User: The target is rice peptide methionine sulfoxide reductase A2-1 (Oryza sativa subsp. japonica).

Target sequence: MSDSNPGAANPALGPDADAAAGEGLELAQFAAGCFWSVELTYQRLPGVARTEVGYSQGHRHEPTYRDVCGGGTGHAEVVRVHYDPKACPYEVLLDVFWAKHNPTTLNRQGNDVGTQYRSGIYYYTAEQEKAARDSLAEKQKEWKERIVTEILPATRFYPAEEYHQRYLEKGGQSAKKSCNDPIRCYG

Starting binder: MSKVQKLLKKIMKLLKKLKKIIKKMDSNPLKNFDENAKEFMDYVDQINDLFLEIEDDADEDDDDDEEMAKKLKKQRRKYFARMYRHHKKLGR

Predicted starting complex, target first:
């Protein structure tokens, strides 16, 4: 009989328990394709205090960027957003999410093909879940194609390597609040 | 040499370091990829801090310094676009 550990939990499948928003802030998490442009989009949104890019919703513990690019981890590229709900209600984050990407292309966003580029809303509260599902039902009226966005509880968030954080801003694209500049994926 | 001119000179030296990393990656893209990407972005952070310092001293700028800063920002964009493409190739 093998020595098994049948009660061992995969840390990647557990809740996002290490997250702490600052006082007066809440957490939200989204996947909408390549996390570089998604992060800059939320950096520019008034009421968003902080963004972090990373990996979530897969089964690999402590993945690297190269692990996720290989496609075998089950992780999506995600942005974890720290926001002031009095300045920016969660529904405004959802409006930005739906406007940012095409939510009807399974496991791809434009030229980025792979399960890491899937569309997802990962909630921290029952209120967020309800708002997300209501917004999907309403947004579906605007799309002939079926919206394939997954709506799931936020699982453990693995921060991407530091050089991925604020990537487009580091390349010279403005993160100033309310900036309207087109986001450029090639610099 | 003015303070802005000294800062621009530091930026030019850092841009040469970016160019060196890009040339190394162009010739052997997968060798030490993560180390090269981290080193590149560390230099980008230093360049960006220096540009912010120049913006704080904008009252002292002349036209030649402004034109040089624009030229150096264009060089940063060029090298960053190349690094961006290296990252995208890794993911495809």
């Amino acid at each position: 009989m093998s020595d098994s550990n049948p009660g061992a939990a995969n840390p990647a499948l557990g809740p996002d328990a290490d997250a702490a928003a600052g006082e007066g802030l809440e957490l939200a998490q989204f996947a909408a394709g390549c996390f570089w442009s998604v992060e800059l989009t939320y950096q520019r949104l008034p009421g968003v205090a902080r963004t972090e890019v990373g990996y979530s919703q897969g089964h690999r513990h402590e993945p690297t960027y190269r692990d996720v690019c290989g496609g075998g981890t089950g992780h999506a590229e995600v942005v974890r957003v720290h926001y002031d709900p009095k300045a920016c209600p969660y529904e405004v984050l959802l409006d930005v999410f739906w406007a940012k990407h095409n939510p009807t292309t399974l496991n791809r966003q434009g030229n980025d093909v792979g399960t890491q580029y899937r569309s997802g809303i990962y909630y921290y509260t029952a209120e967020q879940e309800k708002a997300a599902r209501d917004s999907l039902a309403e947004k579906q009226k605007e799309w002939k194609e079926r919206i394939v966005t997954e709506i799931l509880p936020a699982t453990r968030f693995y921060p991407a390597e530091e050089y991925h954080q604020r990537y487009l801003e580091k390349g010279g694209q403005s993160a100033k609040k309310s900036c309207n500049d087109p986001i450029r994926c090639y610099g | 040499m003015s303070k802005v001119q000294k800062l621009l000179k530091k930026i030019m030296k850092l841009l040469k370091k970016l160019k060196k990393i890009i040339k190394k990656m162009d010739s052997n893209p997968l060798k030490n990829f993560d180390e090269n990407a981290k080193e590149f972005m560390d230099y980008v952070d230093q360049i960006n801090d220096l540009f912010l310092e120049i913006e704080d001293d904008a009252d002292e700028d002349d036209d030649d310094d402004e034109e040089m800063a624009k030229k150096l920002k264009k060089q940063r964009r060029k090298y960053f676009a190349r690094m961006y493409r290296h990252h995208k190739k890794l993911g495809r």

Reply: Every structure and outcome here comes from prediction, and none from measured binding.

User: What happens with threonine in place of Leu30, aspartate in place of Arg77, methionine in place of Phe80 and arginine in place of Ala81 in the binder?

Reply: Computed binding goes up, and this variant becomes the parent. On binder helix 3, Arg77 lay against target Gly187, whereas Asp77 forms a salt bridge with target Arg184. Met80 keeps the phenylalanine's contacts with target Tyr167 and Gly171 and adds Tyr186. Charge pairing and flexible packing may both help, but no substitution is tested alone.

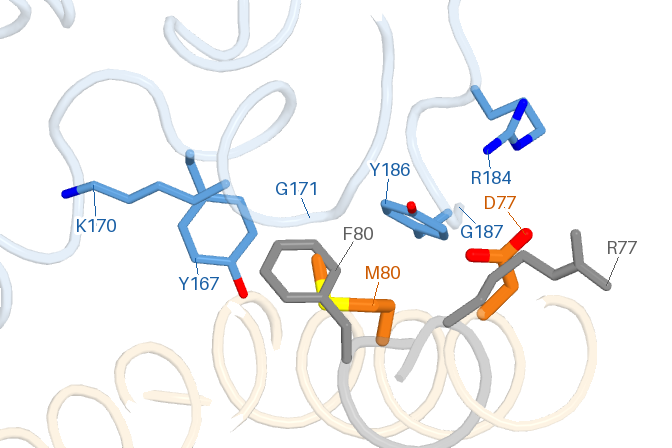
Methionine in place of Phe80 and aspartate in place of Arg77 near target Tyr167, Arg184 and Tyr186, with old side chains gray, new ones orange and target residues blue. The close-ups each come from a single predicted structure, whose polar contacts are dashed; a bond that most other predictions lack is treated as absent in the text.

User: How about methionine in place of Asn48, valine in place of Met80, and tryptophan in place of both His87 and Lys88?

Reply: The variant scores far below the parent. It cannot be placed reliably on the target, so its contacts are unknown. The replaced residues supplied a hydrogen bond, packing against aromatic rings and a salt bridge to target Asp112, all of which may be disrupted.

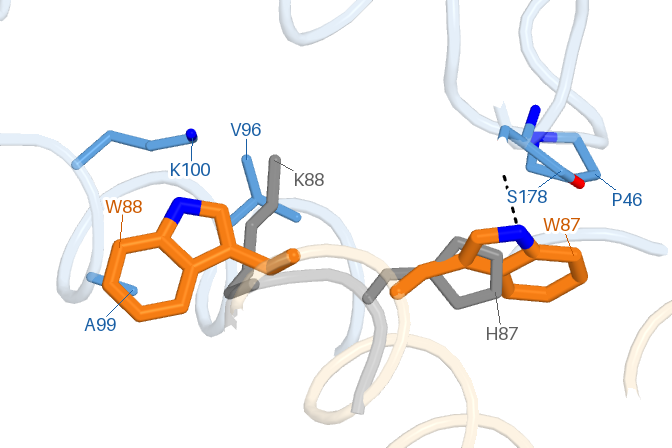
Tryptophan in place of His87 and Lys88, with the old binder overlaid on the new pose near target Pro46, Val96 and Lys100.

User: And glutamate in place of Thr30, glycine in place of Arg81 and alanine in place of Gly91?

Reply: These are predicted to be tolerated, and the parent stays. Glu30's backbone hydrogen-bonds to target Arg66 and Ala91 meets target Cys69, while Gly81 nearly loses target Tyr186. The gains in the loops may offset that loss.

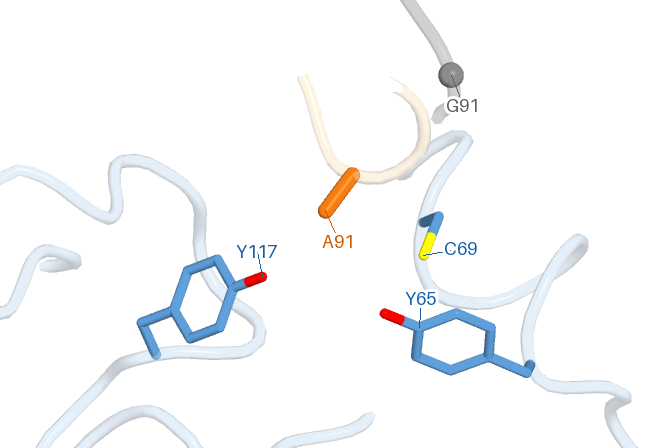
Alanine in place of Gly91 near target Cys69, with the old binder overlaid on the new pose.

User: What about leucine in place of Met83 and tryptophan in place of Leu90?

Reply: Computed binding goes down sharply. On helix 3, Leu83 gains contact with target Tyr167, and Trp90 lies against target Tyr65 and Arg66 as leucine did. Binder Asn48 loses its hydrogen bond to the backbone of target Lys170. The bulky ring may fit poorly, though the contacts hardly explain so large a drop.

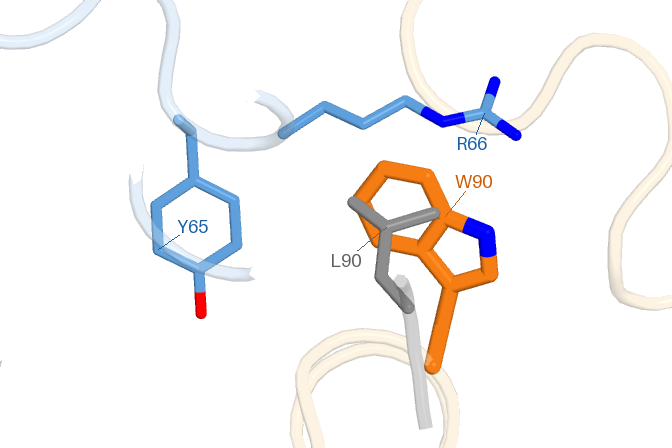
Tryptophan in place of Leu90 beside target Tyr65 and Arg66.

User: Threonine in place of Met41, with glutamate in place of Asp77?

Reply: The pair is predicted to be severely damaging. Met41, on helix 2, spans target Tyr163, Tyr167 and Lys170, and the shorter threonine misses Tyr167. Since Glu77 preserves the salt bridge, lost packing at position 41 is the likelier cause.

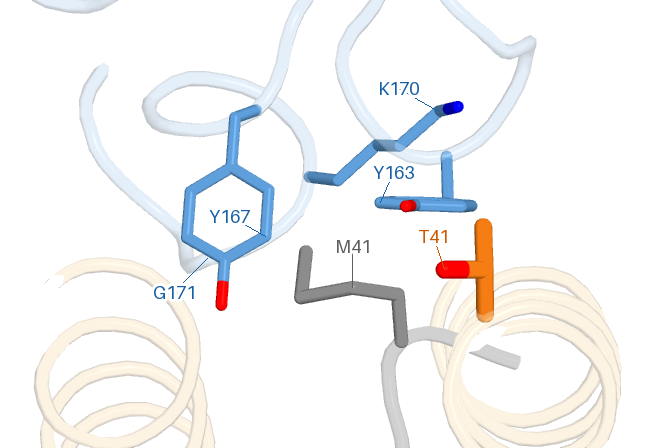
Threonine in place of Met41 near target Tyr163, Tyr167 and Lys170.

User: What does glycine in place of Asp45 do?

Reply: It outperforms the parent in silico and is carried forward. Either residue only grazes target Lys170 from helix 2. Binder His87 gains a hydrogen bond to target Tyr163, but nothing local explains the benefit.

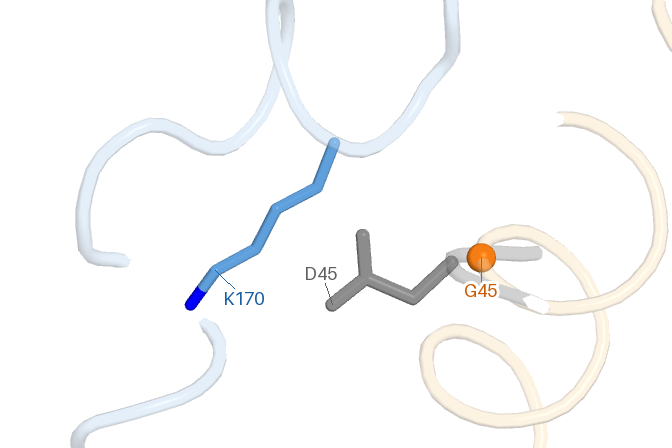
Glycine in place of Asp45 beside target Lys170.

User: And valine in place of Asp34?

Reply: It scores level with the parent, which is retained. Valine removes a negative charge near target Glu161 and rests against target Tyr163. That relief may be cancelled elsewhere, as binder Phe33 loses target Tyr65.

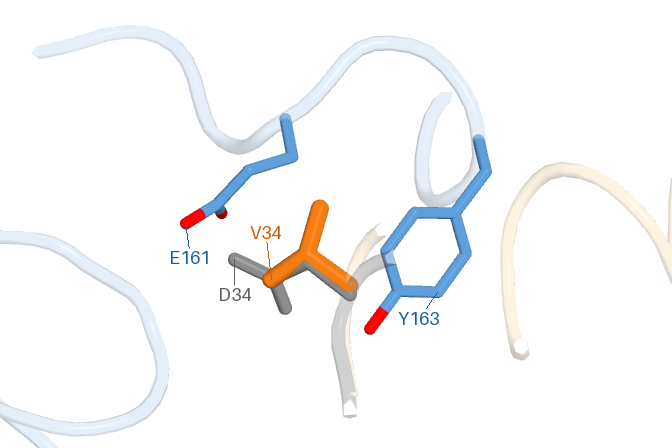
Valine in place of Asp34 near target Glu161 and Tyr163.

User: How do alanine in place of Val44, glycine in place of Arg81 and methionine in place of Leu90 fare?

Reply: Computed binding holds about steady, so none is kept. Met90 extends leucine's contacts to target Cys69, while the smaller residues at 44 and 81 give up packing against target Gly171 and Tyr186, respectively. These effects may balance.

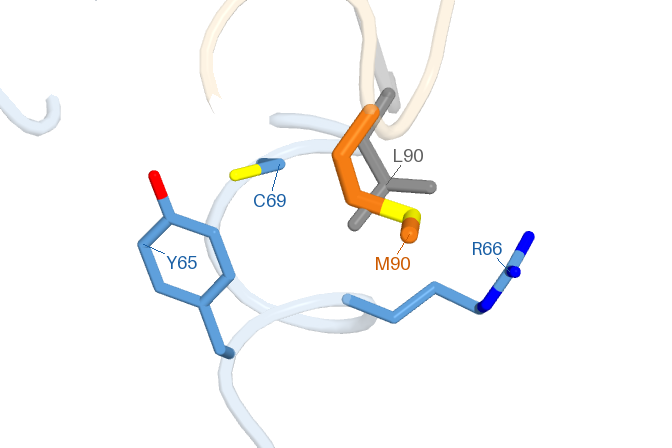
Methionine in place of Leu90 near target Tyr65, Arg66 and Cys69.

User: What about glycine in place of Pro29, glutamine in place of Lys38 and methionine in place of Leu90?

Reply: The combination is predicted to be advantageous and becomes the parent. Gln38 keeps lysine's packing against target Tyr163 and adds a hydrogen bond to that residue's backbone. Met90 again reaches target Cys69, and binder His87 gains hydrogen bonds to target Tyr65 and Tyr167. Loop position 29 makes no lasting contact either way. The added hydrogen bonds plausibly help, but no single substitution can take the credit.

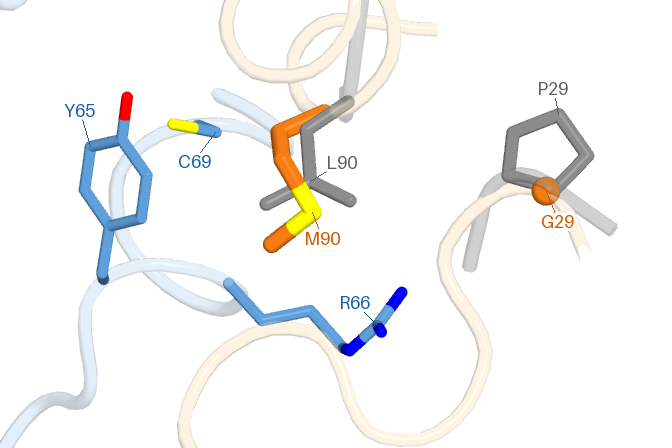
Methionine in place of Leu90 and glycine in place of Pro29, with target Tyr65, Arg66 and Cys69.

User: Aspartate in place of Phe33, with tyrosine in place of Met90?

Reply: This variant underperforms badly in silico. Phe33 lay against target Tyr65 and Tyr163, and aspartate holds neither. Tyr90 merely brushes target Arg66, giving up methionine's packing. Both substitutions appear to strip nonpolar contact from around target Tyr65.

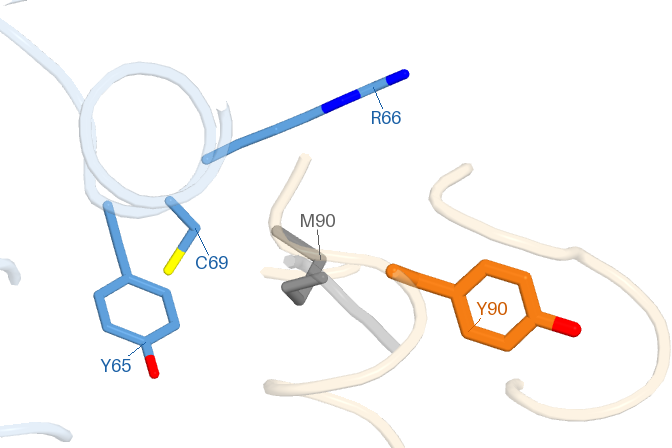
Tyrosine in place of Met90 near target Tyr65, Arg66 and Cys69.

User: What does phenylalanine in place of His87 do?

Reply: Computed binding goes down. Phenylalanine keeps contact with target Trp36 and Tyr65 and adds packing against Tyr163, His164 and Tyr167. However, it cannot make histidine's hydrogen bonds to target Tyr65 and Tyr167, which suggests that polar ring atoms matter more here than extra packing.

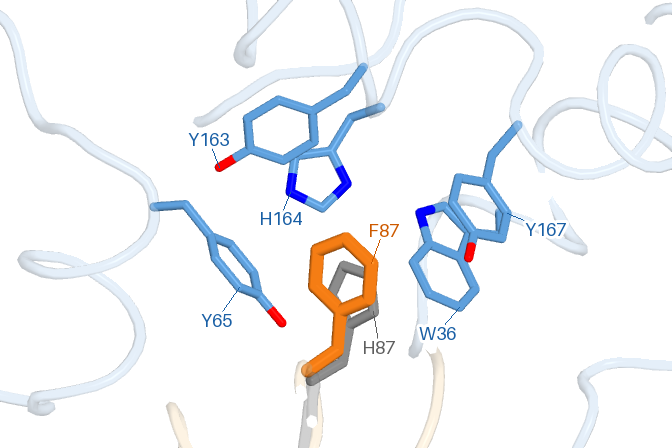
Phenylalanine in place of His87 among target Trp36, Tyr65, Tyr163, His164 and Tyr167.

User: And methionine in place of Arg81 with phenylalanine in place of Gly91?

Reply: The variant scores below the parent. Met81 still meets target Tyr186, and Phe91 covers target Arg66, Cys69 and Gly70, where glycine made little contact. Binder His87 loses its bond to target Tyr167 and binder Phe33 loses target Tyr163, so the added bulk may disturb more useful interactions.

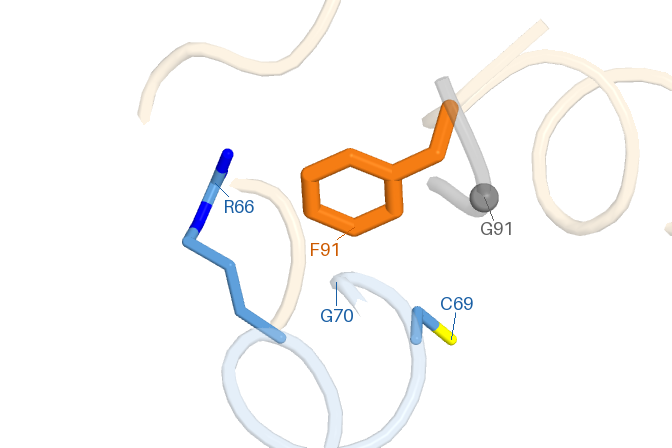
Phenylalanine in place of Gly91 near target Arg66, Cys69 and Gly70.

User: How about serine in place of Thr30, leucine in place of Val44, aspartate in place of Gly45 and alanine in place of Gly91?

Reply: Together they are predicted to be damaging. Leu44 and Ala91 add packing and Asp45 pairs with target Arg166, but Ser30 loses threonine's hydrogen bonds to target Arg66, and binder Phe33 leaves both its tyrosine partners. Those losses may contribute, as may undoing the favorable glycine at 45.

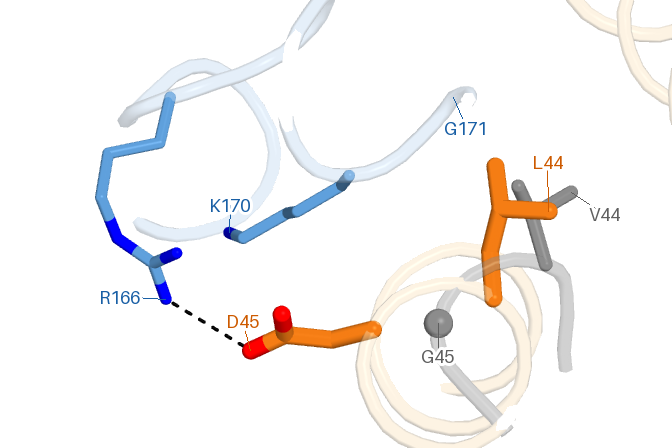
Leucine in place of Val44 and aspartate in place of Gly45 near target Arg166, Lys170 and Gly171.

User: Phenylalanine in place of Asp34?

Reply: It underperforms in silico. The ring lies against target Glu161 and Tyr163 and removes the like-charge pairing, but binder positions 34 and 38 both lose hydrogen bonds to that tyrosine. The new packing seems not to repay the cost.

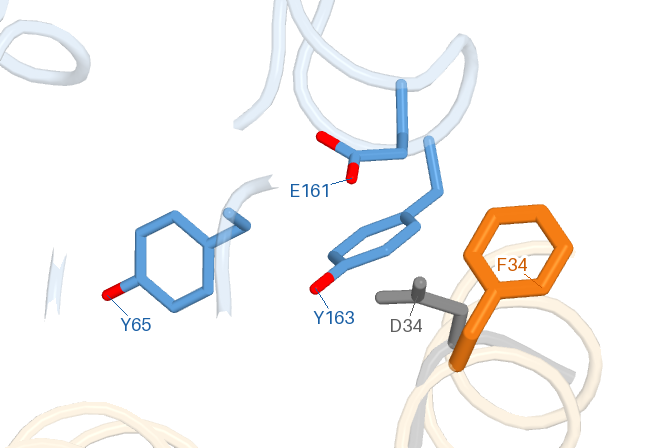
Phenylalanine in place of Asp34 near target Glu161 and Tyr163.

User: What if glutamine in place of Thr30 accompanies phenylalanine in place of Asp34?

Reply: That also scores below the parent. Gln30 preserves the hydrogen bonds to target Arg66, while the same bonds to target Tyr163 disappear, pointing again to Phe34.

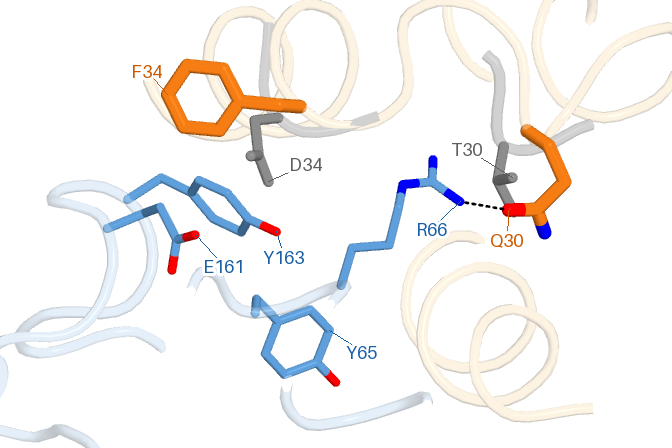
Phenylalanine in place of Asp34 and glutamine in place of Thr30 near target Arg66, Glu161 and Tyr163.

User: And tryptophan in place of Phe33 with tyrosine in place of Asp34?

Reply: Computed binding goes down steeply. Trp33 trades packing against target Tyr65 and Tyr163 for a hydrogen bond to the latter, while Tyr34 touches that tyrosine without aspartate's bond. Two enlarged neighbors may crowd this part of helix 2.

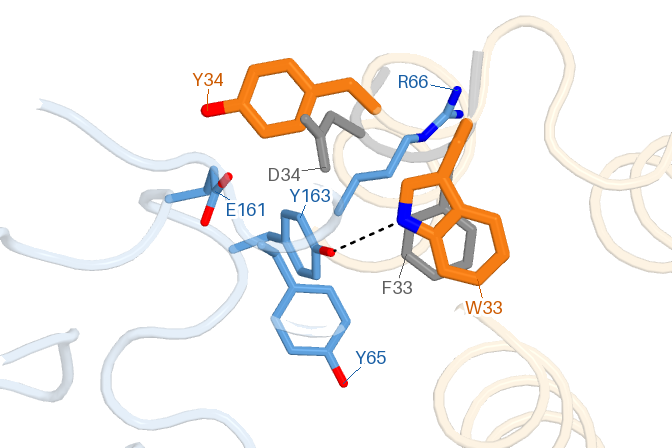
Tyrosine in place of Asp34 and tryptophan in place of Phe33 near target Tyr65, Glu161 and Tyr163.

User: What about valine in place of Asp34, leucine in place of Ala37, histidine in place of Asn48 and valine in place of His87?

Reply: This set is predicted to be highly damaging. The binder shifts on the target, with Leu37 reaching target Trp36 and Tyr167. Val87 retains only target Trp36, and His48 loses asparagine's hydrogen bonds to the target backbone. Val34 was tolerated in an earlier parent, so the other substitutions are the stronger suspects.

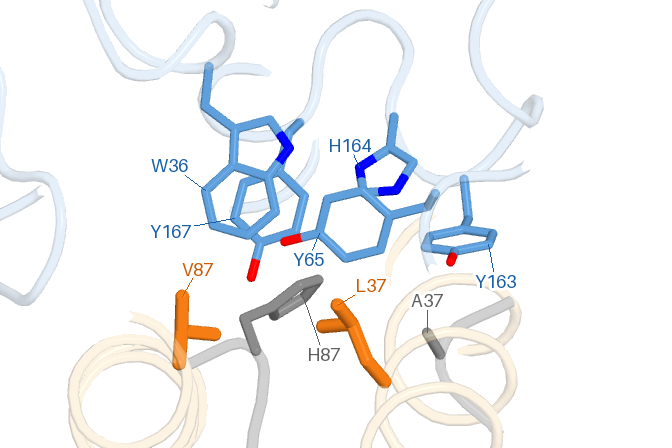
Valine in place of His87 and leucine in place of Ala37 near target Trp36, Tyr65, Tyr163 and Tyr167.

User: Isoleucine in place of Val4, with alanine in place of Val44?

Reply: The variant scores above the parent and replaces it. Position 4, on helix 1, has no stable target contact before or after. Ala44 gives up valine's contact with target Gly171, whose backbone now hydrogen-bonds to binder Arg76, while binder Asn48 switches to the backbone of target Glu169. A smaller side chain may let this region settle, though Ala44 also appeared in a neutral variant and Ile4 could contribute.

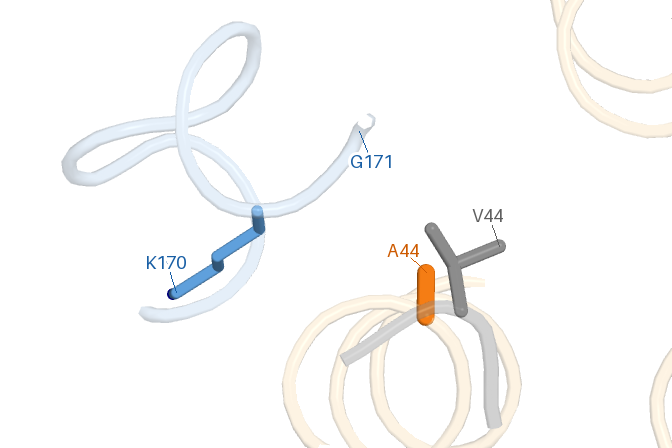
Alanine in place of Val44 beside target Lys170 and Gly171.

User: And serine in place of Ala37, leucine in place of Met41 and isoleucine in place of Arg92?

Reply: Computed binding goes down. Ser37 and Leu41 keep their predecessors' partners. Ile92 loses arginine's packing against target Trp36, hydrogen bond to target Tyr65 and salt bridge to target Glu77, making it the likeliest cause.

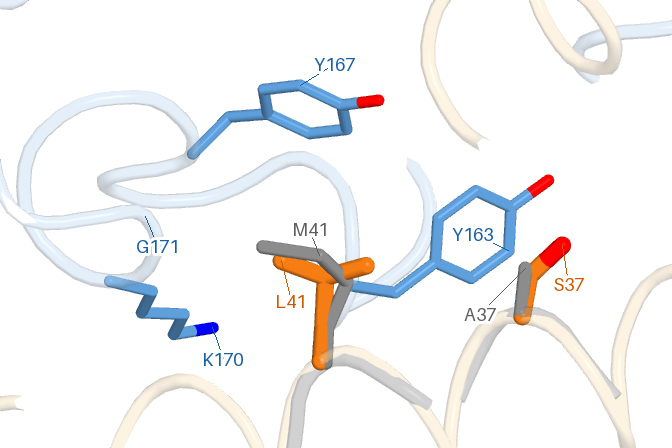
Leucine in place of Met41 and serine in place of Ala37 near target Tyr163, Tyr167 and Lys170.

User: Which variant ranks highest overall?

Reply: The parent that gained Ile4 and Ala44, which scores far above the start and has a confidently predicted interface. It also carries Gly29, Thr30, Gln38, Gly45, Asp77, Met80, Arg81 and Met90.

Its sequence: MSKIQKLLKKIMKLLKKLKKIIKKMDSNGTKNFDENAQEFMDYAGQINDLFLEIEDDADEDDDDDEEMAKKLKKQRDKYMRRMYRHHKKMGR

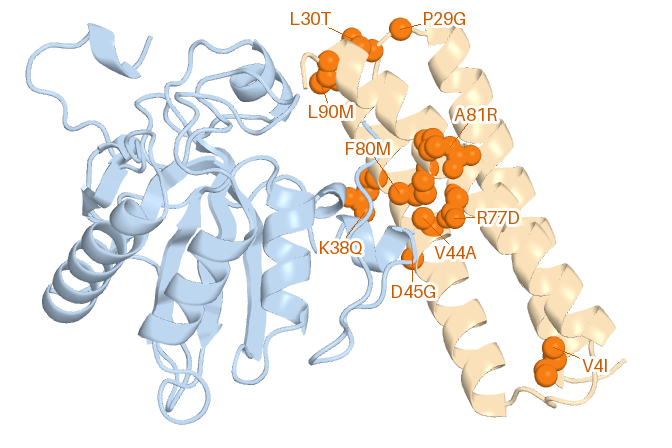
The whole final complex, with the target pale blue, the binder pale orange and side chains that differ from the start as orange spheres.

User: What does this target want from a binder?

Reply: The predictions favor covering the target's aromatic residues, Trp36, Tyr65, Tyr163, Tyr167 and Tyr186, with binder helices 2 and 3. That packing comes from rings at Phe33 and Tyr84, a small Ala37, and flexible methionines at 41, 80 and 90. Single substitutions support a hydrogen-bonding histidine at 87 and glycine over aspartate at 45; most other preferences are inferred from grouped changes or contacts.

Around this core, the models favor hydrogen bonds from binder Thr30 to target Arg66, and from binder Gln38, Asn48 and Arg76 to the target backbone. Binder Asp77 and Arg92 supply opposite charges for target Arg184 and Glu77.

They disfavor aromatic rings at binder positions 34, 90 and 91, a short polar residue at 41, and replacing Phe33, His87 or Arg92. Extra packing tends not to improve predicted binding when it costs existing hydrogen bonds.